Mutating a helical minibinder against a VOC family protein

A phenylalanine projects from a strand of the target, a VOC family protein from Alphaproteobacteria, and meets both helices of a 73-residue minibinder. Around it lie a second phenylalanine, polar strand residues and positively charged loops. All structures and binding outcomes here are computed, not measured.

Target sequence: MPQKAKTKAKKKSDERPPVAVGHVSLHVKDVPRASEFMQVLGLRPVFETPKFAVLELRGGTHLILNKSRKKITEGEVAPVDLMVDDVKIMREFCKKQKLKPSKITTGSVHSSFYVPGPDGWSIKITSSHATGLPV

Starting binder sequence: GELTLEEIEDRLYAYGDREAGDFADEYHWMRRNPGRVSDEARADFQRRYDAFVEQYNAQIDEVFARFDAEEAQ

Structure prediction before any mutation:
Amino acid sequence: MPQKAKTKAKKKSDERPPVAVGHVSLHVKDVPRASEFMQVLGLRPVFETPKFAVLELRGGTHLILNKSRKKITEGEVAPVDLMVDDVKIMREFCKKQKLKPSKITTGSVHSSFYVPGPDGWSIKITSSHATGLPV
Amino acid sequence: GELTLEEIEDRLYAYGDREAGDFADEYHWMRRNPGRVSDEARADFQRRYDAFVEQYNAQIDEVFARFDAEEAQ
């Protein structure tokens, strides 16, 4: 159907950087259990095998879980953290799931808490880096 | 020079990460374009993915067995 009058498309400025993280990885000892934990937090499974799993984060980033013999010190902070829209809501969800979230720590700009994760990892969950905008 | 078992393991993880990511990207493309993917293309993807999984899992098992043997000495 031809448009009888052309609607002028407003040029939208995309101020986001031109690149994003494509894949990140985390070594674990029990891939199926680690995958289940991440799915409870809302990641979506793509592939699940005994030796690796691929899960999707918001924005299309994949988290790859690798079965590894590398040591994990109990409570060691994972090199991958998770950014959420509302840390208070996410913490209450974690409590309902019996994940034993820590207290929220609030800095001048960001809030965060930790959840005991797979294989002894401590998973940091943090407020938006987009200056108070949803992630 | 010769690679340590740790270096071999790290290279294997880098390989696994790259391949798993590429398969995931292709899988998502097929899901977004179902009318453009023939049954033959789906079977080809599944065959390549299954072969990768089998090979990668075997390589991981081999590396872990070598670690176990070294720790027993």

Mutations always refer to the binder. Each design is made from the baseline, the best design so far, and its mutations carry forward only if it ranks higher.

Problem: Is the design with p.His28Tyr and p.Asn57Gln a weaker or stronger partner for the target?

Solution: Weaker, the prediction suggests. Binder His28 lies against target Val46 and hydrogen-bonds to target His62, while binder Asn57 touches target Lys51. The larger replacements may fit poorly, but the design has no reliable pose, and neither can be blamed alone.

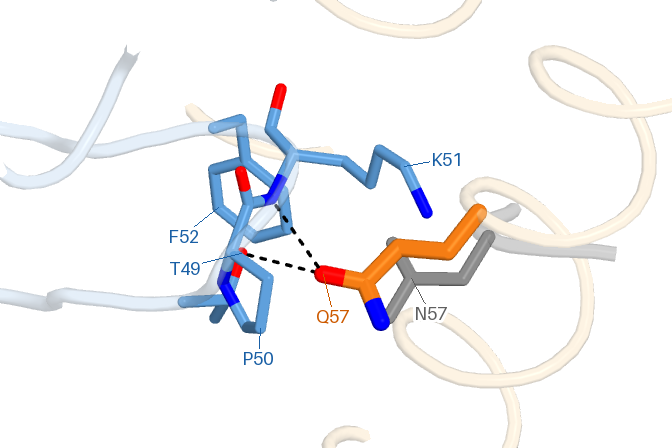
The p.Asn57Gln site, with the old side chain gray, the new one orange, and target Thr49, Pro50, Lys51 and Phe52 blue. Only one of the repeated predictions is pictured each time, with dashes for its possible hydrogen bonds; a bond that most other predictions lack is treated as absent in the text.

Problem: What do p.Ala24His and p.Asp25Leu do to affinity?

Solution: They sharply reduce predicted affinity. On the binder's first helix, Ala24 rests on target Phe47, and Asp25 grazes target His23 and His62. Histidine may crowd the ring, and leucine may suit polar neighbours badly, though their placement is uncertain.

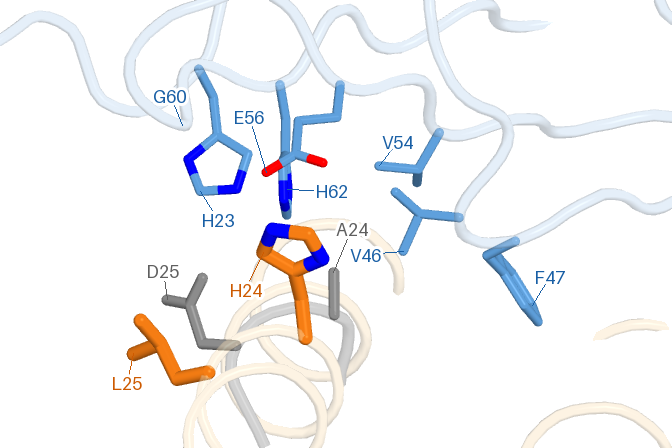
Mutations p.Ala24His and p.Asp25Leu among target residues including His23, Phe47 and His62.

Problem: Is p.Tyr56Asn neutral as far as binding goes?

Solution: No, it is predicted to be detrimental. Tyr56, on the binder's second helix, presses against target Phe52. The new contacts are uncertain, but a short, polar asparagine probably cannot cover that ring as tyrosine does.

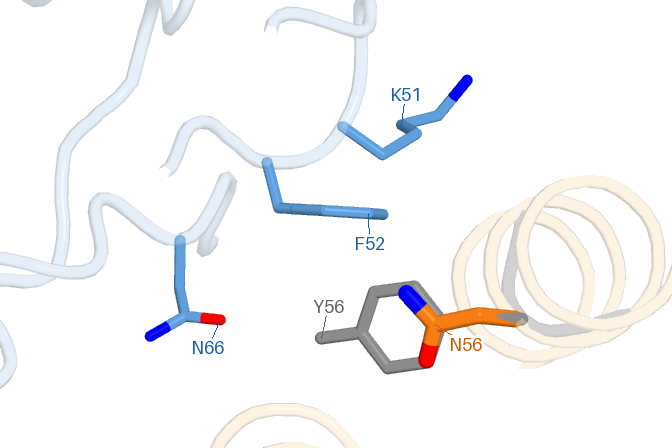
Mutation p.Tyr56Asn beside target Lys51, Phe52 and Asn66.

Problem: Does the design with p.Gly21Gln and p.Tyr56Asp retain, exceed or fall short of baseline binding?

Solution: It falls far short in the prediction, with no dependable pose. Binder Gly21 sits near target His23 and Ile64, where glutamine may lack room. Aspartate replaces the ring beside target Phe52 with a charge that is costly to bury. Either could contribute.

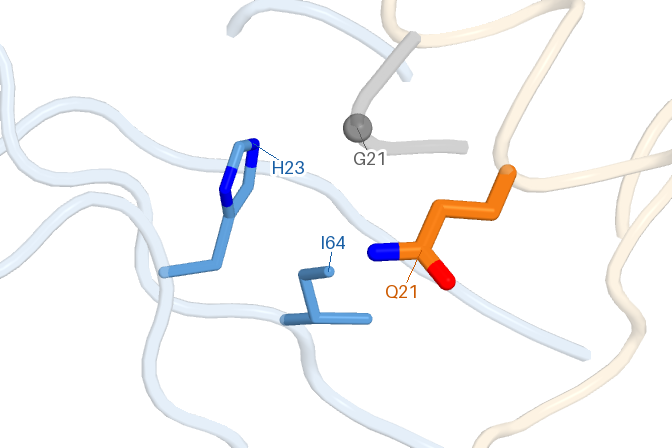
Mutation p.Gly21Gln, overlaid on the baseline pose, with target His23 and Ile64.

Problem: Is the design with p.Asp61Tyr and p.Glu71Tyr predicted to be the better binder?

Solution: No, it is predicted to be much worse. Binder Asp61 and Glu71 form salt bridges with target Lys51 and Arg69, respectively. The tyrosines cannot be placed confidently, but losing both negative charges is a plausible cause.

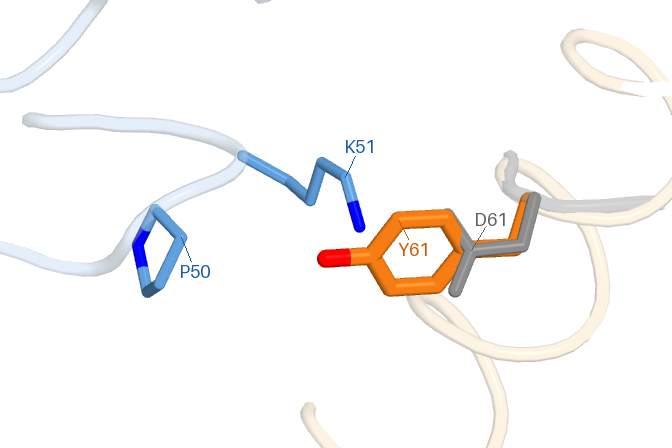
Mutation p.Asp61Tyr, overlaid on the baseline pose, with target Pro50 and Lys51.

Problem: Do p.Tyr49Met and p.Asp61Gln make a weaker or stronger partner?

Solution: Much weaker, by prediction. Methionine removes the binder's ring beside target Phe47, and glutamine removes the charge paired with target Lys51. The new arrangement is uncertain, and the two effects cannot be separated.

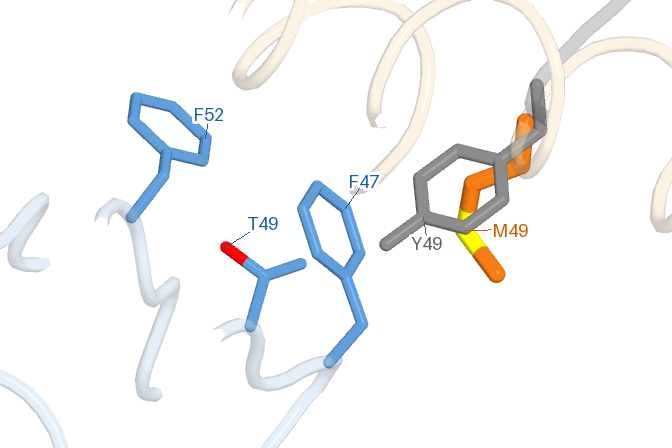
Mutation p.Tyr49Met near target Phe47, Thr49 and Phe52.

Problem: What does p.Tyr49Phe do to affinity?

Solution: It leaves predicted affinity about the same. Phenylalanine keeps tyrosine's contact with target Phe47 and also reaches target Phe52, so the hydroxyl seems dispensable. The baseline keeps Tyr49.

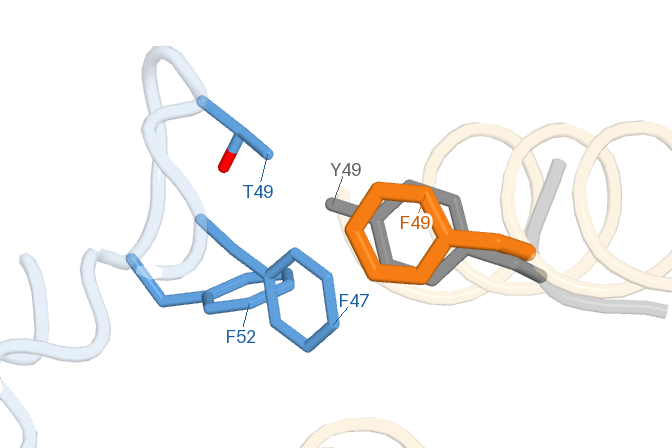
Mutation p.Tyr49Phe near target Phe47, Thr49 and Phe52.

Problem: Is p.Phe64Trp a neutral change for binding?

Solution: No, its computed effect is detrimental. Binder Phe64 lies along target Lys67, Ser68 and Arg69. Tryptophan is also aromatic but may be too bulky for this stretch, although no reliable pose confirms that.

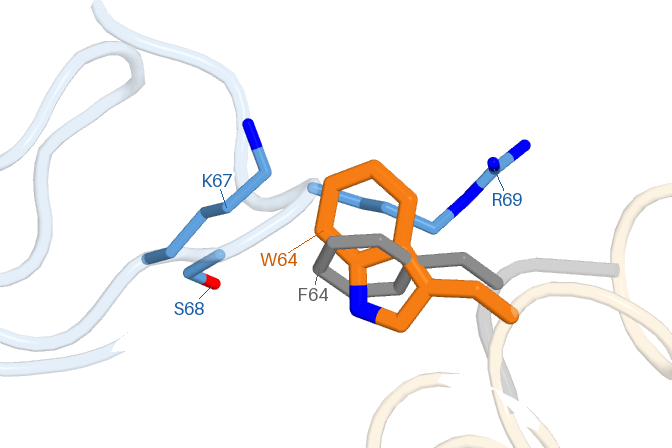
Mutation p.Phe64Trp with target Lys67, Ser68 and Arg69.

Problem: Does p.Asp61Arg retain, exceed or fall short of baseline binding?

Solution: It is predicted to fall short. The binder's acidic partner for target Lys51 becomes positive. Arginine's position is unsettled, but the lost salt bridge, perhaps with added repulsion, would explain the decline.

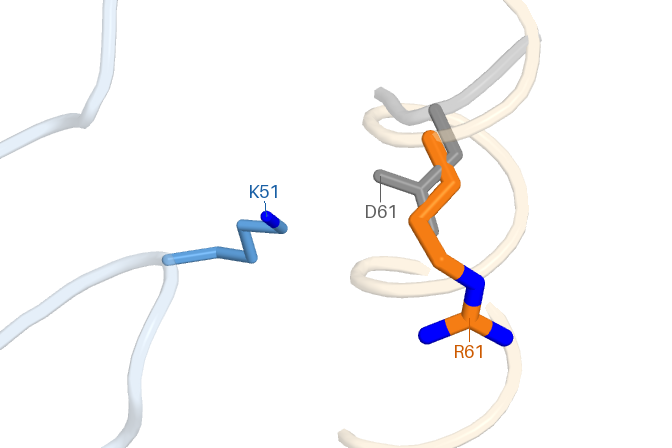
Mutation p.Asp61Arg with target Lys51.

Problem: Is the p.Tyr13Leu design predicted to be the better binder?

Solution: Yes, it is predicted to be far better, and it becomes the baseline. Tyr13, on the binder's first helix, touches target Asn66, Lys67 and Ser68, hydrogen-bonding to that serine and the lysine's backbone. Leucine keeps only the contact with target Asn66, while binder Tyr56 gains one with target Lys51. These contacts do not explain so large a gain; perhaps the smaller side chain lets the helices settle more comfortably.

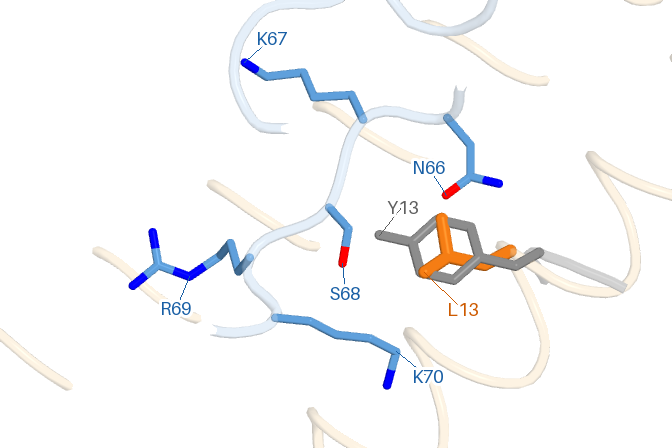
Mutation p.Tyr13Leu beside the target stretch from Asn66 to Lys70.

Problem: Is the p.Ile60Leu design a weaker or stronger partner?

Solution: Apparently neither, as modelled. Both isomers lie against target Lys51. That lysine trades contact with binder Tyr56 for binder Phe64, and binder Glu9 reaches target Arg69, with no clear net benefit. The baseline keeps Ile60.

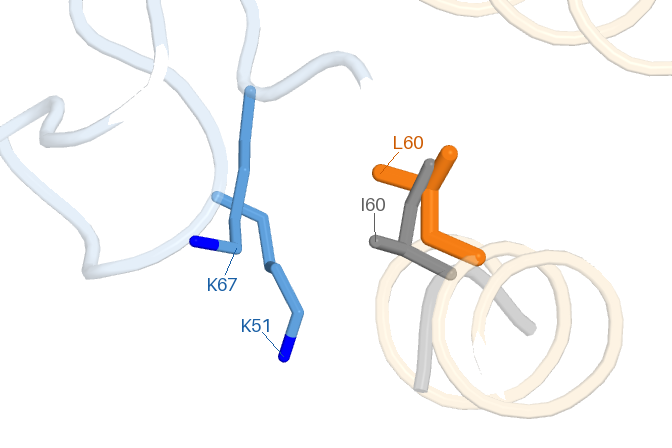
Mutation p.Ile60Leu with target Lys51 and Lys67.

Problem: What does p.His28Val do to affinity?

Solution: It raises predicted affinity and joins the baseline. Valine gives up histidine's hydrogen bond to target His62 and nestles against target Val46. Binder Asp25 now bonds to target His62, binder Ala24 reaches target Val54, and binder Arg32 forms a salt bridge with target Glu56. A compact hydrophobic residue may let its neighbours engage, which would also fit the earlier decline with the much larger tyrosine.

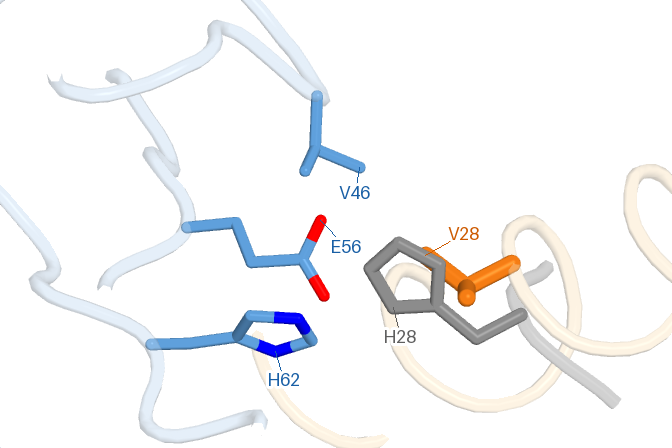
Mutation p.His28Val with target Val46, Glu56 and His62.

Problem: Is p.Asp61Pro neutral for binding?

Solution: No, it is predicted to be severely detrimental. Proline touches target Lys51 but forms no salt bridge. Binder Phe64 loses a backbone hydrogen bond to target Arg69, although binder Val53 regains a contact with target Thr49. Every replacement tried here removes the negative charge, and proline probably distorts the helix too.

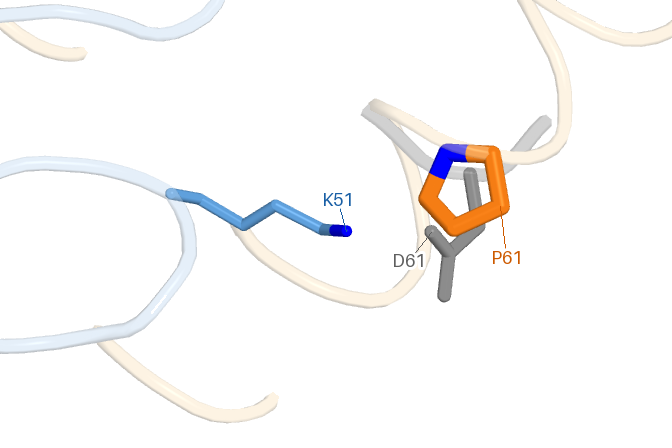
Mutation p.Asp61Pro with target Lys51.

Problem: Does the design with p.Asn57Ser and p.Phe67Met retain, exceed or fall short of baseline binding?

Solution: It exceeds it in the prediction, and both mutations carry forward. Serine hydrogen-bonds to target Lys51, which the baseline's asparagine only brushes. Methionine rests on target Arg69, as phenylalanine does. Binder Val53 picks up target Thr49, while target Arg69 loses its salt bridge with binder Glu71 and its bond to the backbone of binder Phe64. This comparison cannot credit either mutation alone.

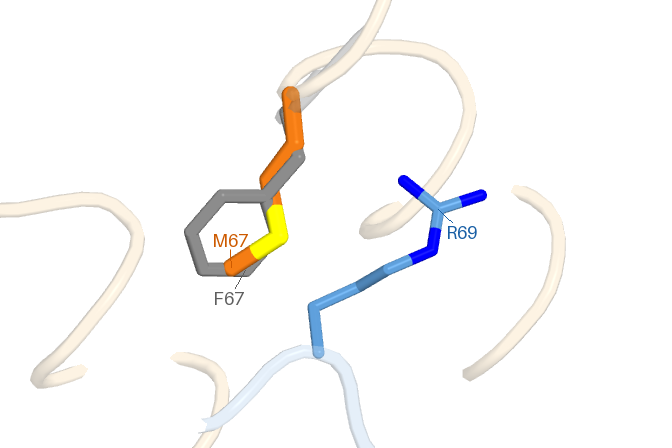
Mutation p.Phe67Met with target Arg69.

Problem: Is the p.Asp17Gln design predicted to be the better binder?

Solution: No, it is predicted to be comparable, so binder Asp17 stays. Both side chains hydrogen-bond to target Ser25 and Asn66. Glutamine leans on those two instead of target Ile64, and binder Leu13 loses touch with target Asn66. Hydrogen bonding seems to matter more here than charge.

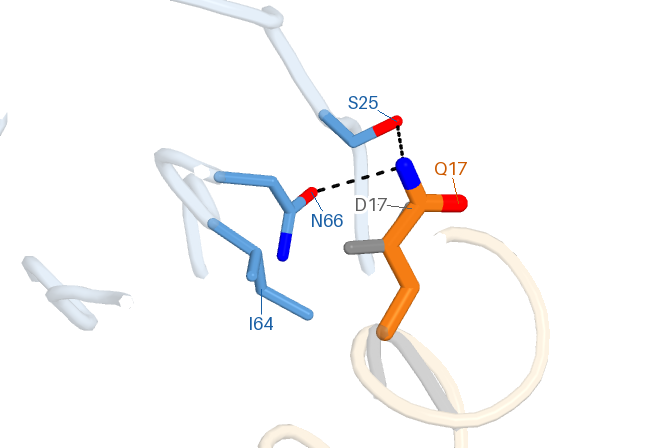
Mutation p.Asp17Gln with target Ser25, Ile64 and Asn66.

Problem: Is the p.Tyr27Val design a weaker or stronger partner?

Solution: Neither, the prediction suggests, and binder Tyr27 remains. Tyrosine spans target Val46 and Phe47, whereas valine reaches only the latter. A modest hydrophobic contact appears sufficient.

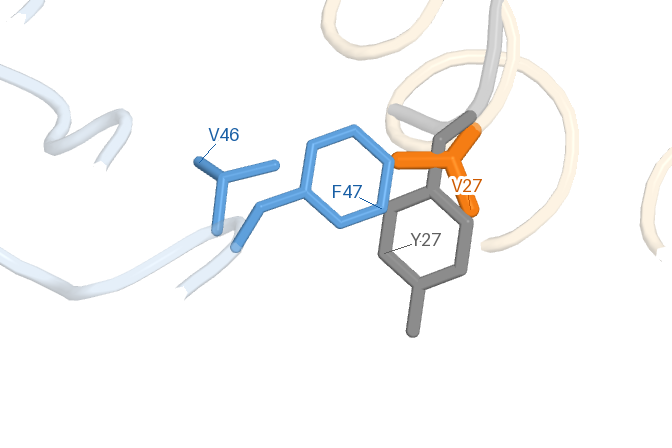
Mutation p.Tyr27Val with target Val46 and Phe47.

Problem: What does p.Ser57Gly do to affinity?

Solution: It leaves computed affinity about level, and binder Ser57 stays. Glycine loses the hydrogen bond to target Lys51 and scarcely contacts it. That bond therefore seems an unlikely source of the earlier paired gain, which may come from binder Met67 or from removing the asparagine.

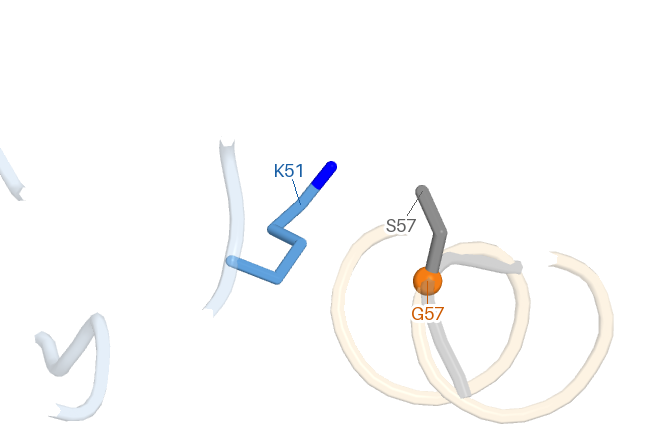
Mutation p.Ser57Gly with target Lys51.

The best design overall carries p.Tyr13Leu, p.His28Val, p.Asn57Ser and p.Phe67Met. It is predicted to bind far better than the start, through a confidently modelled interface.

Final binder sequence: GELTLEEIEDRLLAYGDREAGDFADEYVWMRRNPGRVSDEARADFQRRYDAFVEQYSAQIDEVFARMDAEEAQ

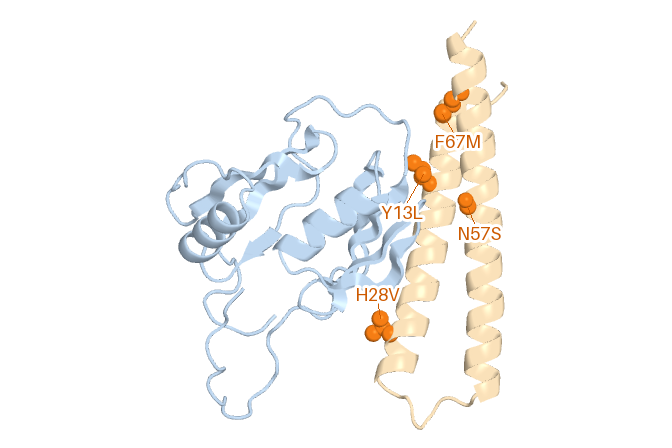
The final complex, with the target pale blue, the binder pale orange and the side chains that differ from the start as orange spheres.

The predictions favor a hydrophobic cover for target Phe47 and Phe52, supplied by binder Ala20, Phe23, Ala24, Tyr27, Tyr49, Phe52, Val53 and Tyr56. Within it, binder position 56 prefers its aromatic ring to a short polar group, 49 accepts tyrosine or phenylalanine, and 27 tolerates valine. On either side, the binder does best with aliphatic residues, leucine at 13 and valine at 28.

Around that core, the predictions favor a hydrogen-bonding side chain at binder position 17 for target Ser25 and Asn66, and aspartate at 61 for target Lys51. Binder Phe64 and Met67 lie beside target Arg69, and either serine or glycine serves at binder position 57. On the binder, the predictions argue against proline or a positive charge at 61, tryptophan at 64 and, less certainly because the mutations come in pairs, larger side chains at 21 and 24.